# Mutating a minibinder against the SLX1 GIY-YIG domain

The target is the GIY-YIG domain of the structure-specific endonuclease subunit SLX1 homolog from Drosophila sechellia. Its site includes a strand running from L55 to H61, the adjoining loop residue F63, and a helical patch bearing F72, A75 and W76.

Target sequence: HFYGVYLLCSQSLDPRYRGKCYVGFTVNPKRRIRQHNLGCDFGGARKTSRKGPWLMVMIVHGFPNNTVALQFEWAWQQPSLSTRLKM

Starting binder: QSREEEMILEILLEKLASLNTLPGSKIEDIWEKAEEIKKELKRLGAESGVNGIVLEVFRPDEEENQ

Here is the predicted structure of the unmutated complex.
């Protein structure tokens, strides 16, 4: 099974959003980026809705299971607390 | 084995966390840093023998790949 943790970057022309990053988890990267760009009414996330268009900059995968991937996603979303994987 | 994998994930996380602290950065800068991190991950995998963790960078089809 594919477990990916990815980073999106907003290409919005609005300076409030341009360059904004979002970290997420997916088993299907192509579907997920499409969902984000369609918006929350079409399966996207509320935090990325109306702040697009989004590009997926990168994805980390090859995790041994979904639990490790989700822990990685959580830690990446918490940059001031990134020491959680040191446990 | 899982010890080395945890170390690699921890190092990768620390490098990636610096990207989250660059709000307003141009995407080109984020791509450049991601490529550096990808190269470093490959070096760490070669040194440790742990090569299962992969970072894919989705830079557009530009001359950087040619």
């Amino acid at each position: 099974h594919f477990y990916g943790v990815y980073l999106l970057c907003s290409q919005s022309l609005d300076p409030r959003y341009r360059g904004k990053c979002y970290v997420g988890f997916t088993v299907n990267p192509k579907r997920r980026i499409r969902q984000h760009n369609l918006g929350c009414d079409f399966g996207g996330a509320r935090k990325t809705s109306r702040k697009g268009p989004w590009l997926m900059v990168m994805i980390v995968h090859g995790f041994p299971n979904n639990t490790v991937a989700l822990q990685f996603e959580w830690a990446w979303q918490q940059p001031s607390l990134s020491t959680r994987l040191k446990m | 084995q899982s010890r080395e994998e945890e170390m690699i994930l921890e190092i990768l996380l620390e490098k990636l966390a610096s990207l989250n602290t660059l709000p307003g950065s141009k995407i080109e800068d984020i791509w450049e840093k991601a490529e550096e991190i990808k190269k470093e991950l490959k070096r760490l995998g070669a040194e440790s023998g742990v090569n299962g963790i992969v970072l894919e960078v989705f830079r557009p089809d530009e001359e950087e790949n040619q």

The 66-residue binder lays its first helix against the helical patch and pairs a strand with the target's strand. All structures and outcomes here come from computation, not measurement. Each mutant is compared with the reference, the best design so far. Mutations always belong to the binder, and the residues they touch belong to the target.

## E14F, L19F, N20V

E14 has no stable contact, L19 touches target M58, and N20 hydrogen-bonds to target W76. By the model, this mutant is about as likely to bind as the reference. F19 adds target L7, while V20 rests against target W76 and P79, so nonpolar contact may offset the lost hydrogen bonds.

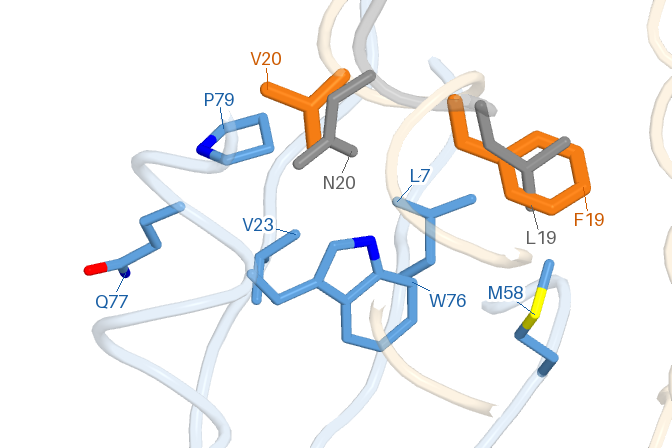
N20V and L19F near target L7, M58, W76 and P79, with old side chains gray, new ones orange and target residues blue. The close-ups each come from a single predicted structure, whose polar contacts are dashed; the text follows the consensus of the predictions, so the two can differ.

## E14Y, A34L, L55Q

Binder A34 and L55 both lie against target M58, while E14 has no steady partner. The model finds binding far less likely. No reliable pose emerges, so crowding by L34 and the polarity of Q55 are only possible causes.

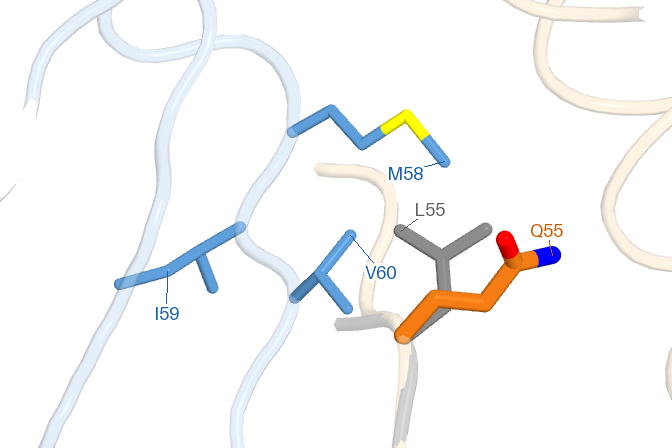
L55Q beside target M58, I59 and V60.

## L13Q, I30K, E56H

L13 covers target F72, A75, W76, S82 and L85. I30 grazes the area around target C9, and E56 pairs with target I59. The predicted chance of binding hardly moves. Q13 retains only F72, but K30 meets target C9, C21 and V57, perhaps compensating. H56 keeps the backbone hydrogen bond.

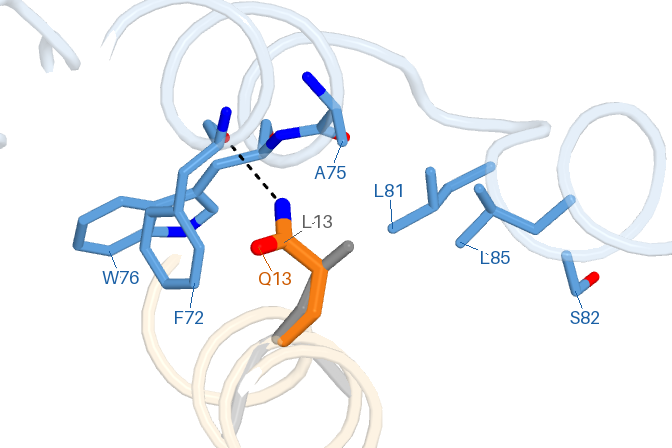
L13Q among target F72, A75, W76 and L85.

## I53L, E56Q, E64I

I53 touches target F63, E56 pairs with target I59, and E64 has no lasting contact. This mutant is more likely to bind, by the model, and becomes the reference. L53 and Q56 preserve the F63 contact and strand pairing, while I64 reaches target P29 and K30. That added nonpolar contact plausibly helps, though its effect is not isolated.

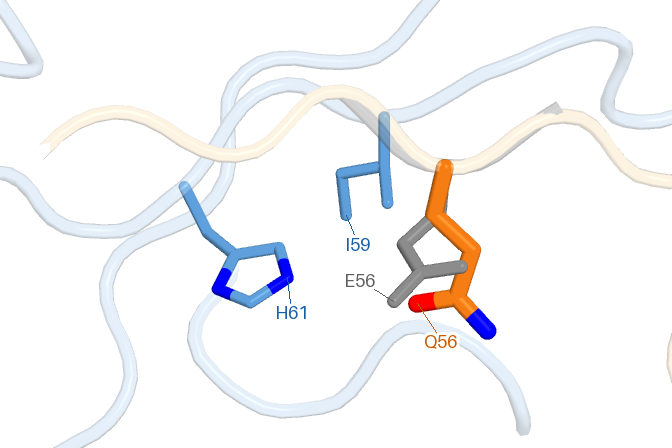
E56Q beside target I59 and H61.

## L13S, L53R, N65A

L13 sits on the helical patch and L53 on target F63. N65 touches target L55 and hydrogen-bonds to the backbone of target M56. Binding becomes far less likely in the model, which finds no convincing pose. Losing two leucines and a hydrogen-bonding side chain together may be too much.

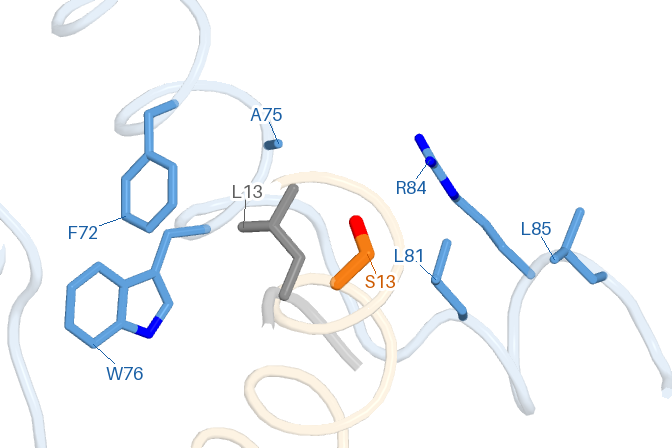
L13S with target F72, A75, W76 and L85.

## L19F, L22M, I30W

In the reference, L19 touches target L7, L22 brushes target G19, and I30 meets target L7, C9 and V57. The model rates this mutant less likely to bind. F19 adds M58, but W30 loses L7 and binder I27 loses three partners. The bulky tryptophan may displace the second helix.

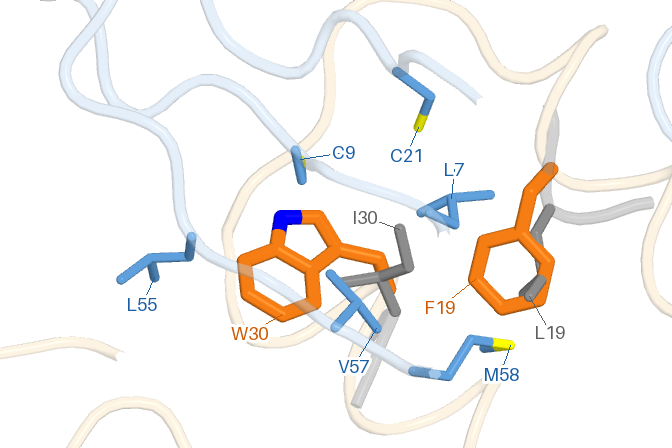
I30W and L19F near target L7, C9, V57 and M58.

## L9F, W31V, V57I

L9 contacts target F72 and M87, W31 contacts target L55 and V57, and binder V57 skims the target strand. The modelled likelihood of binding is essentially unchanged. F9 engages target F63, V68 and F72, possibly making up for the little that V31 touches. I57 stays peripheral.

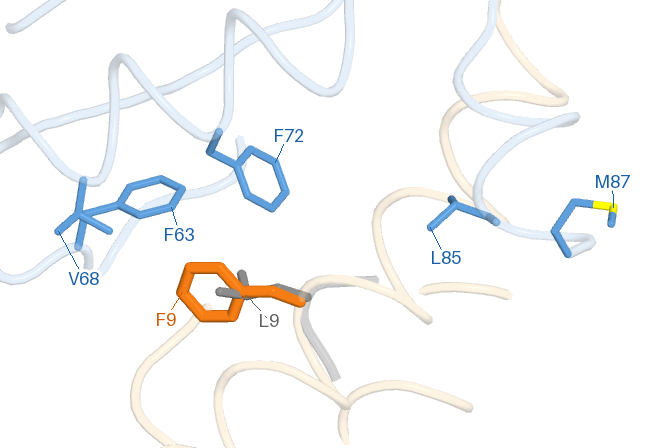
L9F among target F63, V68, F72 and M87.

## L13A, I30F, W31Y

L13 fills the helical patch, while I30 and W31 share target V57. By the model, the mutant is much less likely to bind. A13 loses target W76 and L85, F30 trades target C9 for M58, and Y31 makes only glancing contact. Both helices probably fit less well.

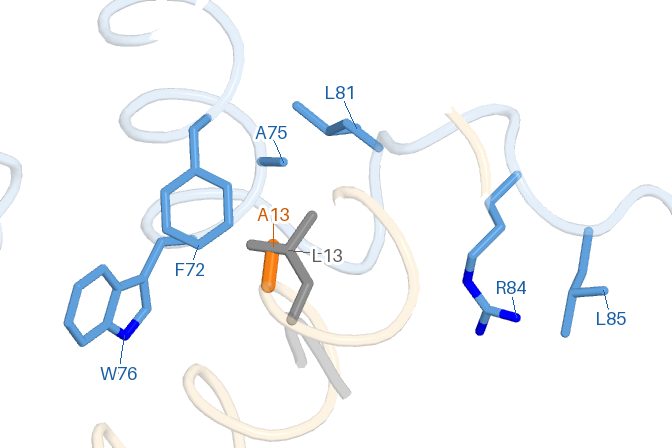
L13A facing target F72, A75, W76 and L85.

## L9Q, E10A, A34I

L9 rests on target F72 and M87, E10 touches target L85, and A34 lightly meets target V57 and M58. The predicted chance of binding falls sharply. Q9 scarcely reaches F72 and A10 loses its contact, suggesting a weakened helical interface. I34 touches the strand more fully, but its bulk may disturb the fit.

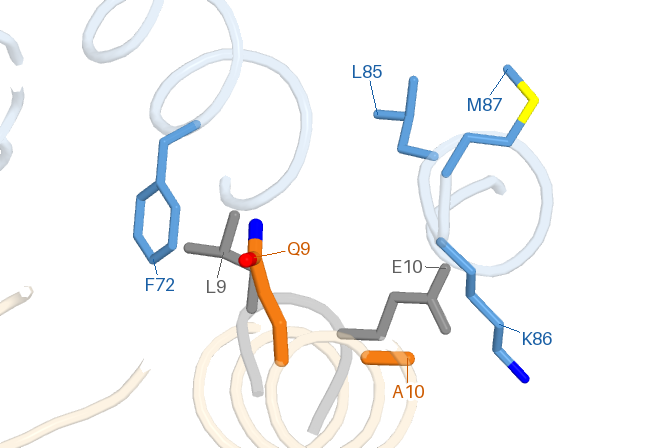
L9Q and E10A near target F72, L85 and M87.

## L13I, L16E, E63S

L13 and L16 share target F72 and W76, and E63 forms a salt bridge with target K30. This combination is far less likely to bind, according to the model. All three replacements only graze the target, and the salt bridge disappears. A charge at 16 probably suits the aromatic surface poorly.

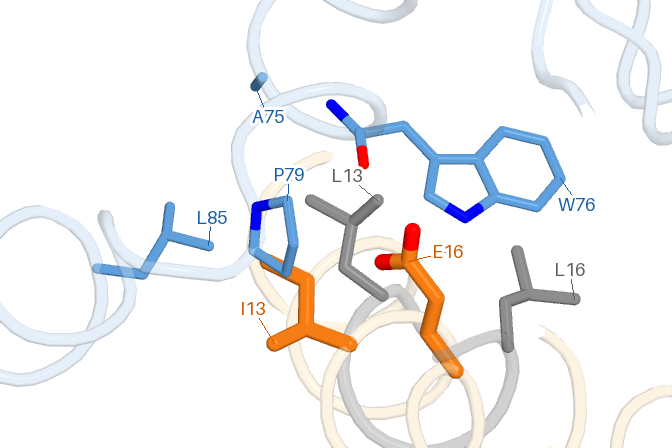
L13I and L16E near target A75, W76, P79 and L85, with the old binder laid onto the new pose.

## E10K, I27A, L53I

E10 touches target L85, I27 touches target C9, Q11, R18 and G19, and L53 touches target F63. The model judges this mutant more likely to bind, making it the reference. K10 and A27 give up contact, while I53 keeps F63. Elsewhere, binder E5, L9 and L12 regain target P64, F63 and V60, respectively, so the first helix may sit better.

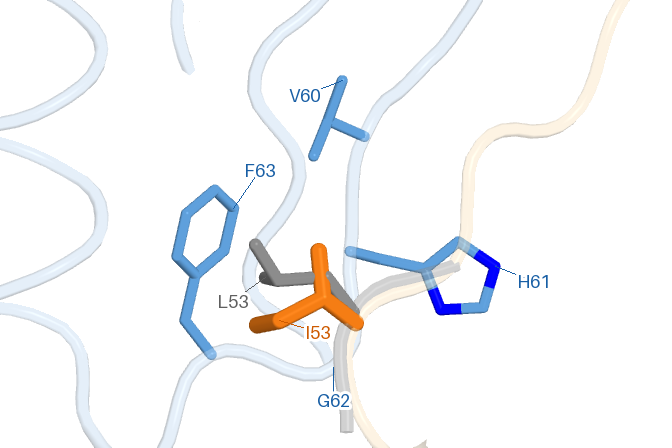
L53I beside target V60, H61 and F63.

## E28L, W31R, I64T

E28 has no regular partner, W31 lies on target L55 and V57, and I64 on target P29 and K30. Binding is less likely, by the model. L28 finds no partner either, R31 only skims the strand, and T64 loses its contacts. Shedding two nonpolar contact points may explain the decline.

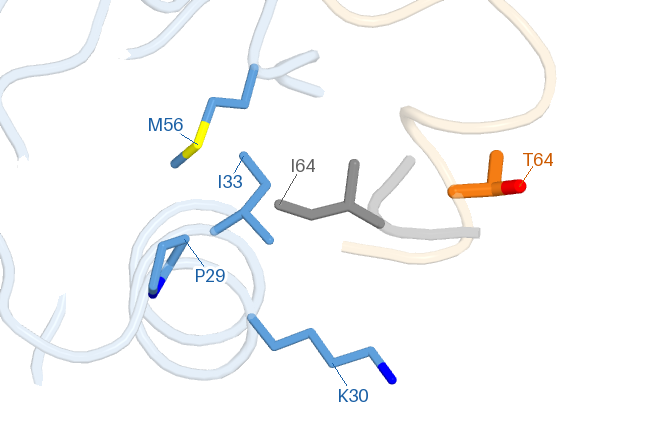
I64T near target P29, K30, I33 and M56.

## L13E, A34V, F58L

L13 touches target F72, A75 and W76, A34 touches target M58, and F58 spans target M56 through I59. The model makes binding much less likely. E13 loses W76, whereas V34 and L58 keep the same partners. Charge on the helical patch may be costly, although unchanged partners can also conceal a poorer fit.

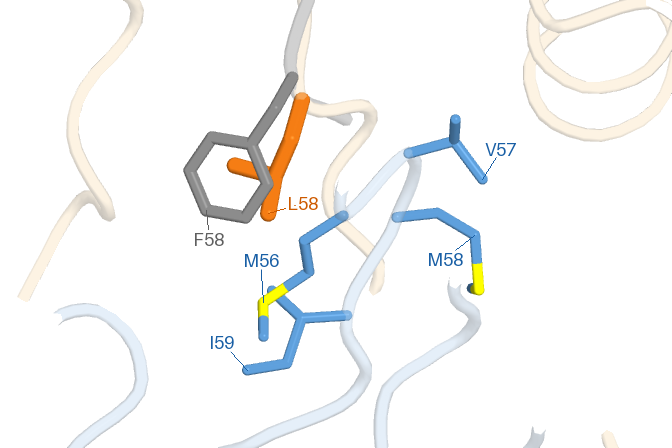
F58L against target M56, V57, M58 and I59.

## G52Q, E63Y, I64D

G52 brushes target H61 and G62, E63 forms its salt bridge with target K30, and I64 touches target P29 and K30. The predicted likelihood of binding drops. Q52 remains marginal, Y63 moves to target L55 and M56, and D64 has no stable contact. The new interactions apparently cannot replace those around K30.

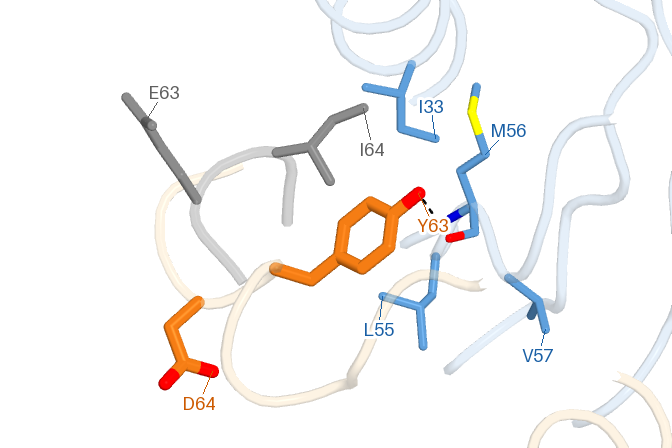
E63Y and I64D near target I33, L55 and M56, with the old binder laid onto the new pose.

## L55M, F58M, N65D

Binder L55 contacts target M58 and V60, F58 covers the target strand, and N65 hydrogen-bonds to target M56. This mutant is far less likely to bind in the model. M55 loses V60, binder M58 loses side-chain contact with target V57, and D65 loses the hydrogen bond. Unlike asparagine, charged aspartate has no side-chain donor, which may contribute.

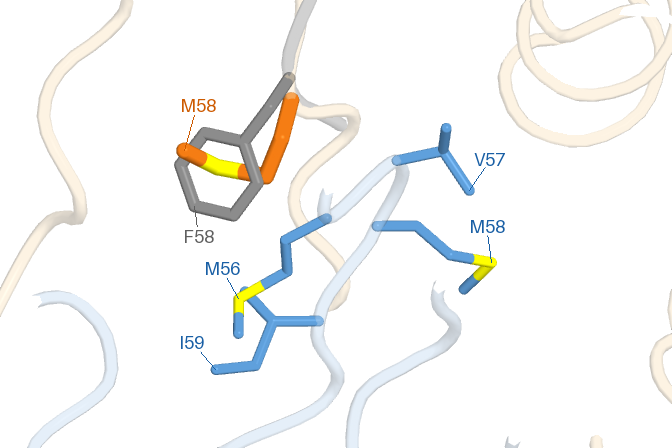
F58M alongside target M56, V57, M58 and I59.

## N20F, A27E, L55Y

N20 hydrogen-bonds to the backbone of target W76, A27 has no steady contact, and binder L55 touches target M58 and V60. By the model, the chance of binding plunges. F20 trades the hydrogen bond for contact with target L7 and W76, and Y55 keeps both partners. Binder L12 loses target V60 and F72, hinting that the added rings shift the first helix.

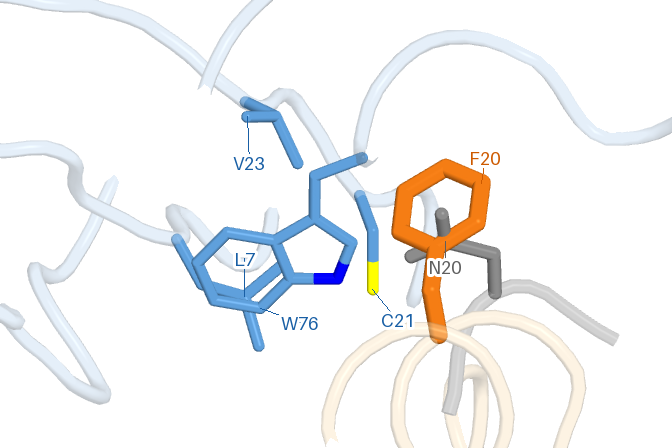
N20F near target L7, C21, V23 and W76.

## E5R, A17G, F58W

E5 touches target P64, A17 grazes target W76 and L81, and F58 spans target M56 through I59. The model considers this mutant less likely to bind. R5 keeps P64, while W58 reaches target P29 but loses side-chain contact with V57 and M58. The larger ring may fit poorly, and glycine may destabilize the helix.

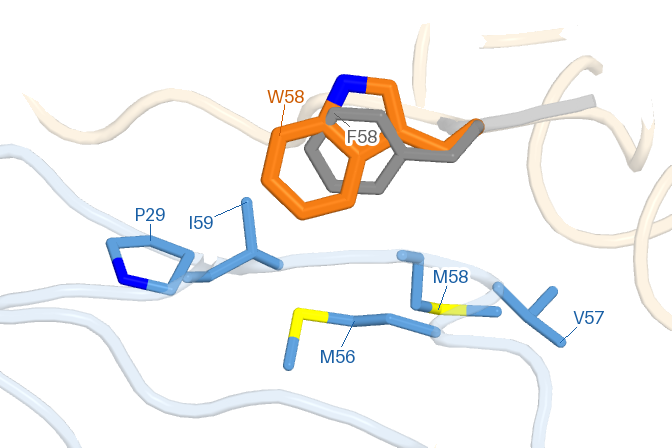
F58W with target P29 and M56 through I59.

## The resulting design

The best design is the E10K, I27A, L53I mutant. It differs from the start by E10K, I27A, E56Q and E64I, since position 53 has returned to isoleucine. Its interface is predicted with confidence, and it is more likely to bind than the start, by the model.

Final binder: QSREEEMILKILLEKLASLNTLPGSKAEDIWEKAEEIKKELKRLGAESGVNGIVLQVFRPDEEINQ

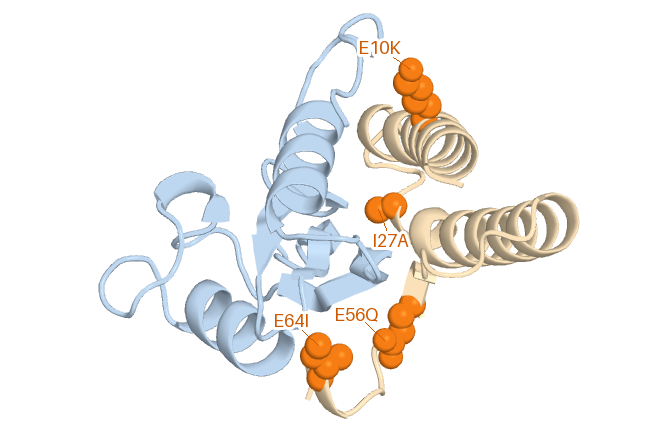
The final complex, with the target pale blue, the binder pale orange and side chains changed from the start as orange spheres.

## What the predictions favor

Because mutations come in threes, these preferences are inferences. The predictions favor nonpolar cover over target F72 and W76, supplied by binder L9, L12, L13 and L16. Phenylalanine at 9 and glutamine at 13 each appear in a tolerated combination, but acidic residues at 13 or 16 accompany large declines.

Along the target strand, the predictions favor backbone pairing through binder positions 54, 56 and 58, with leucine at 55 and phenylalanine at 58. Every mutant replacing either of those two fares worse, as does every mutant enlarging A34.

In the binder's final loop, the model favors I64 against target P29 and K30, acidic E63 beside K30, and N65 hydrogen-bonding to target M56. The changes to avoid, by these predictions, are polar residues at 64, aromatic bulk at 30, and removal of several nonpolar contacts at once.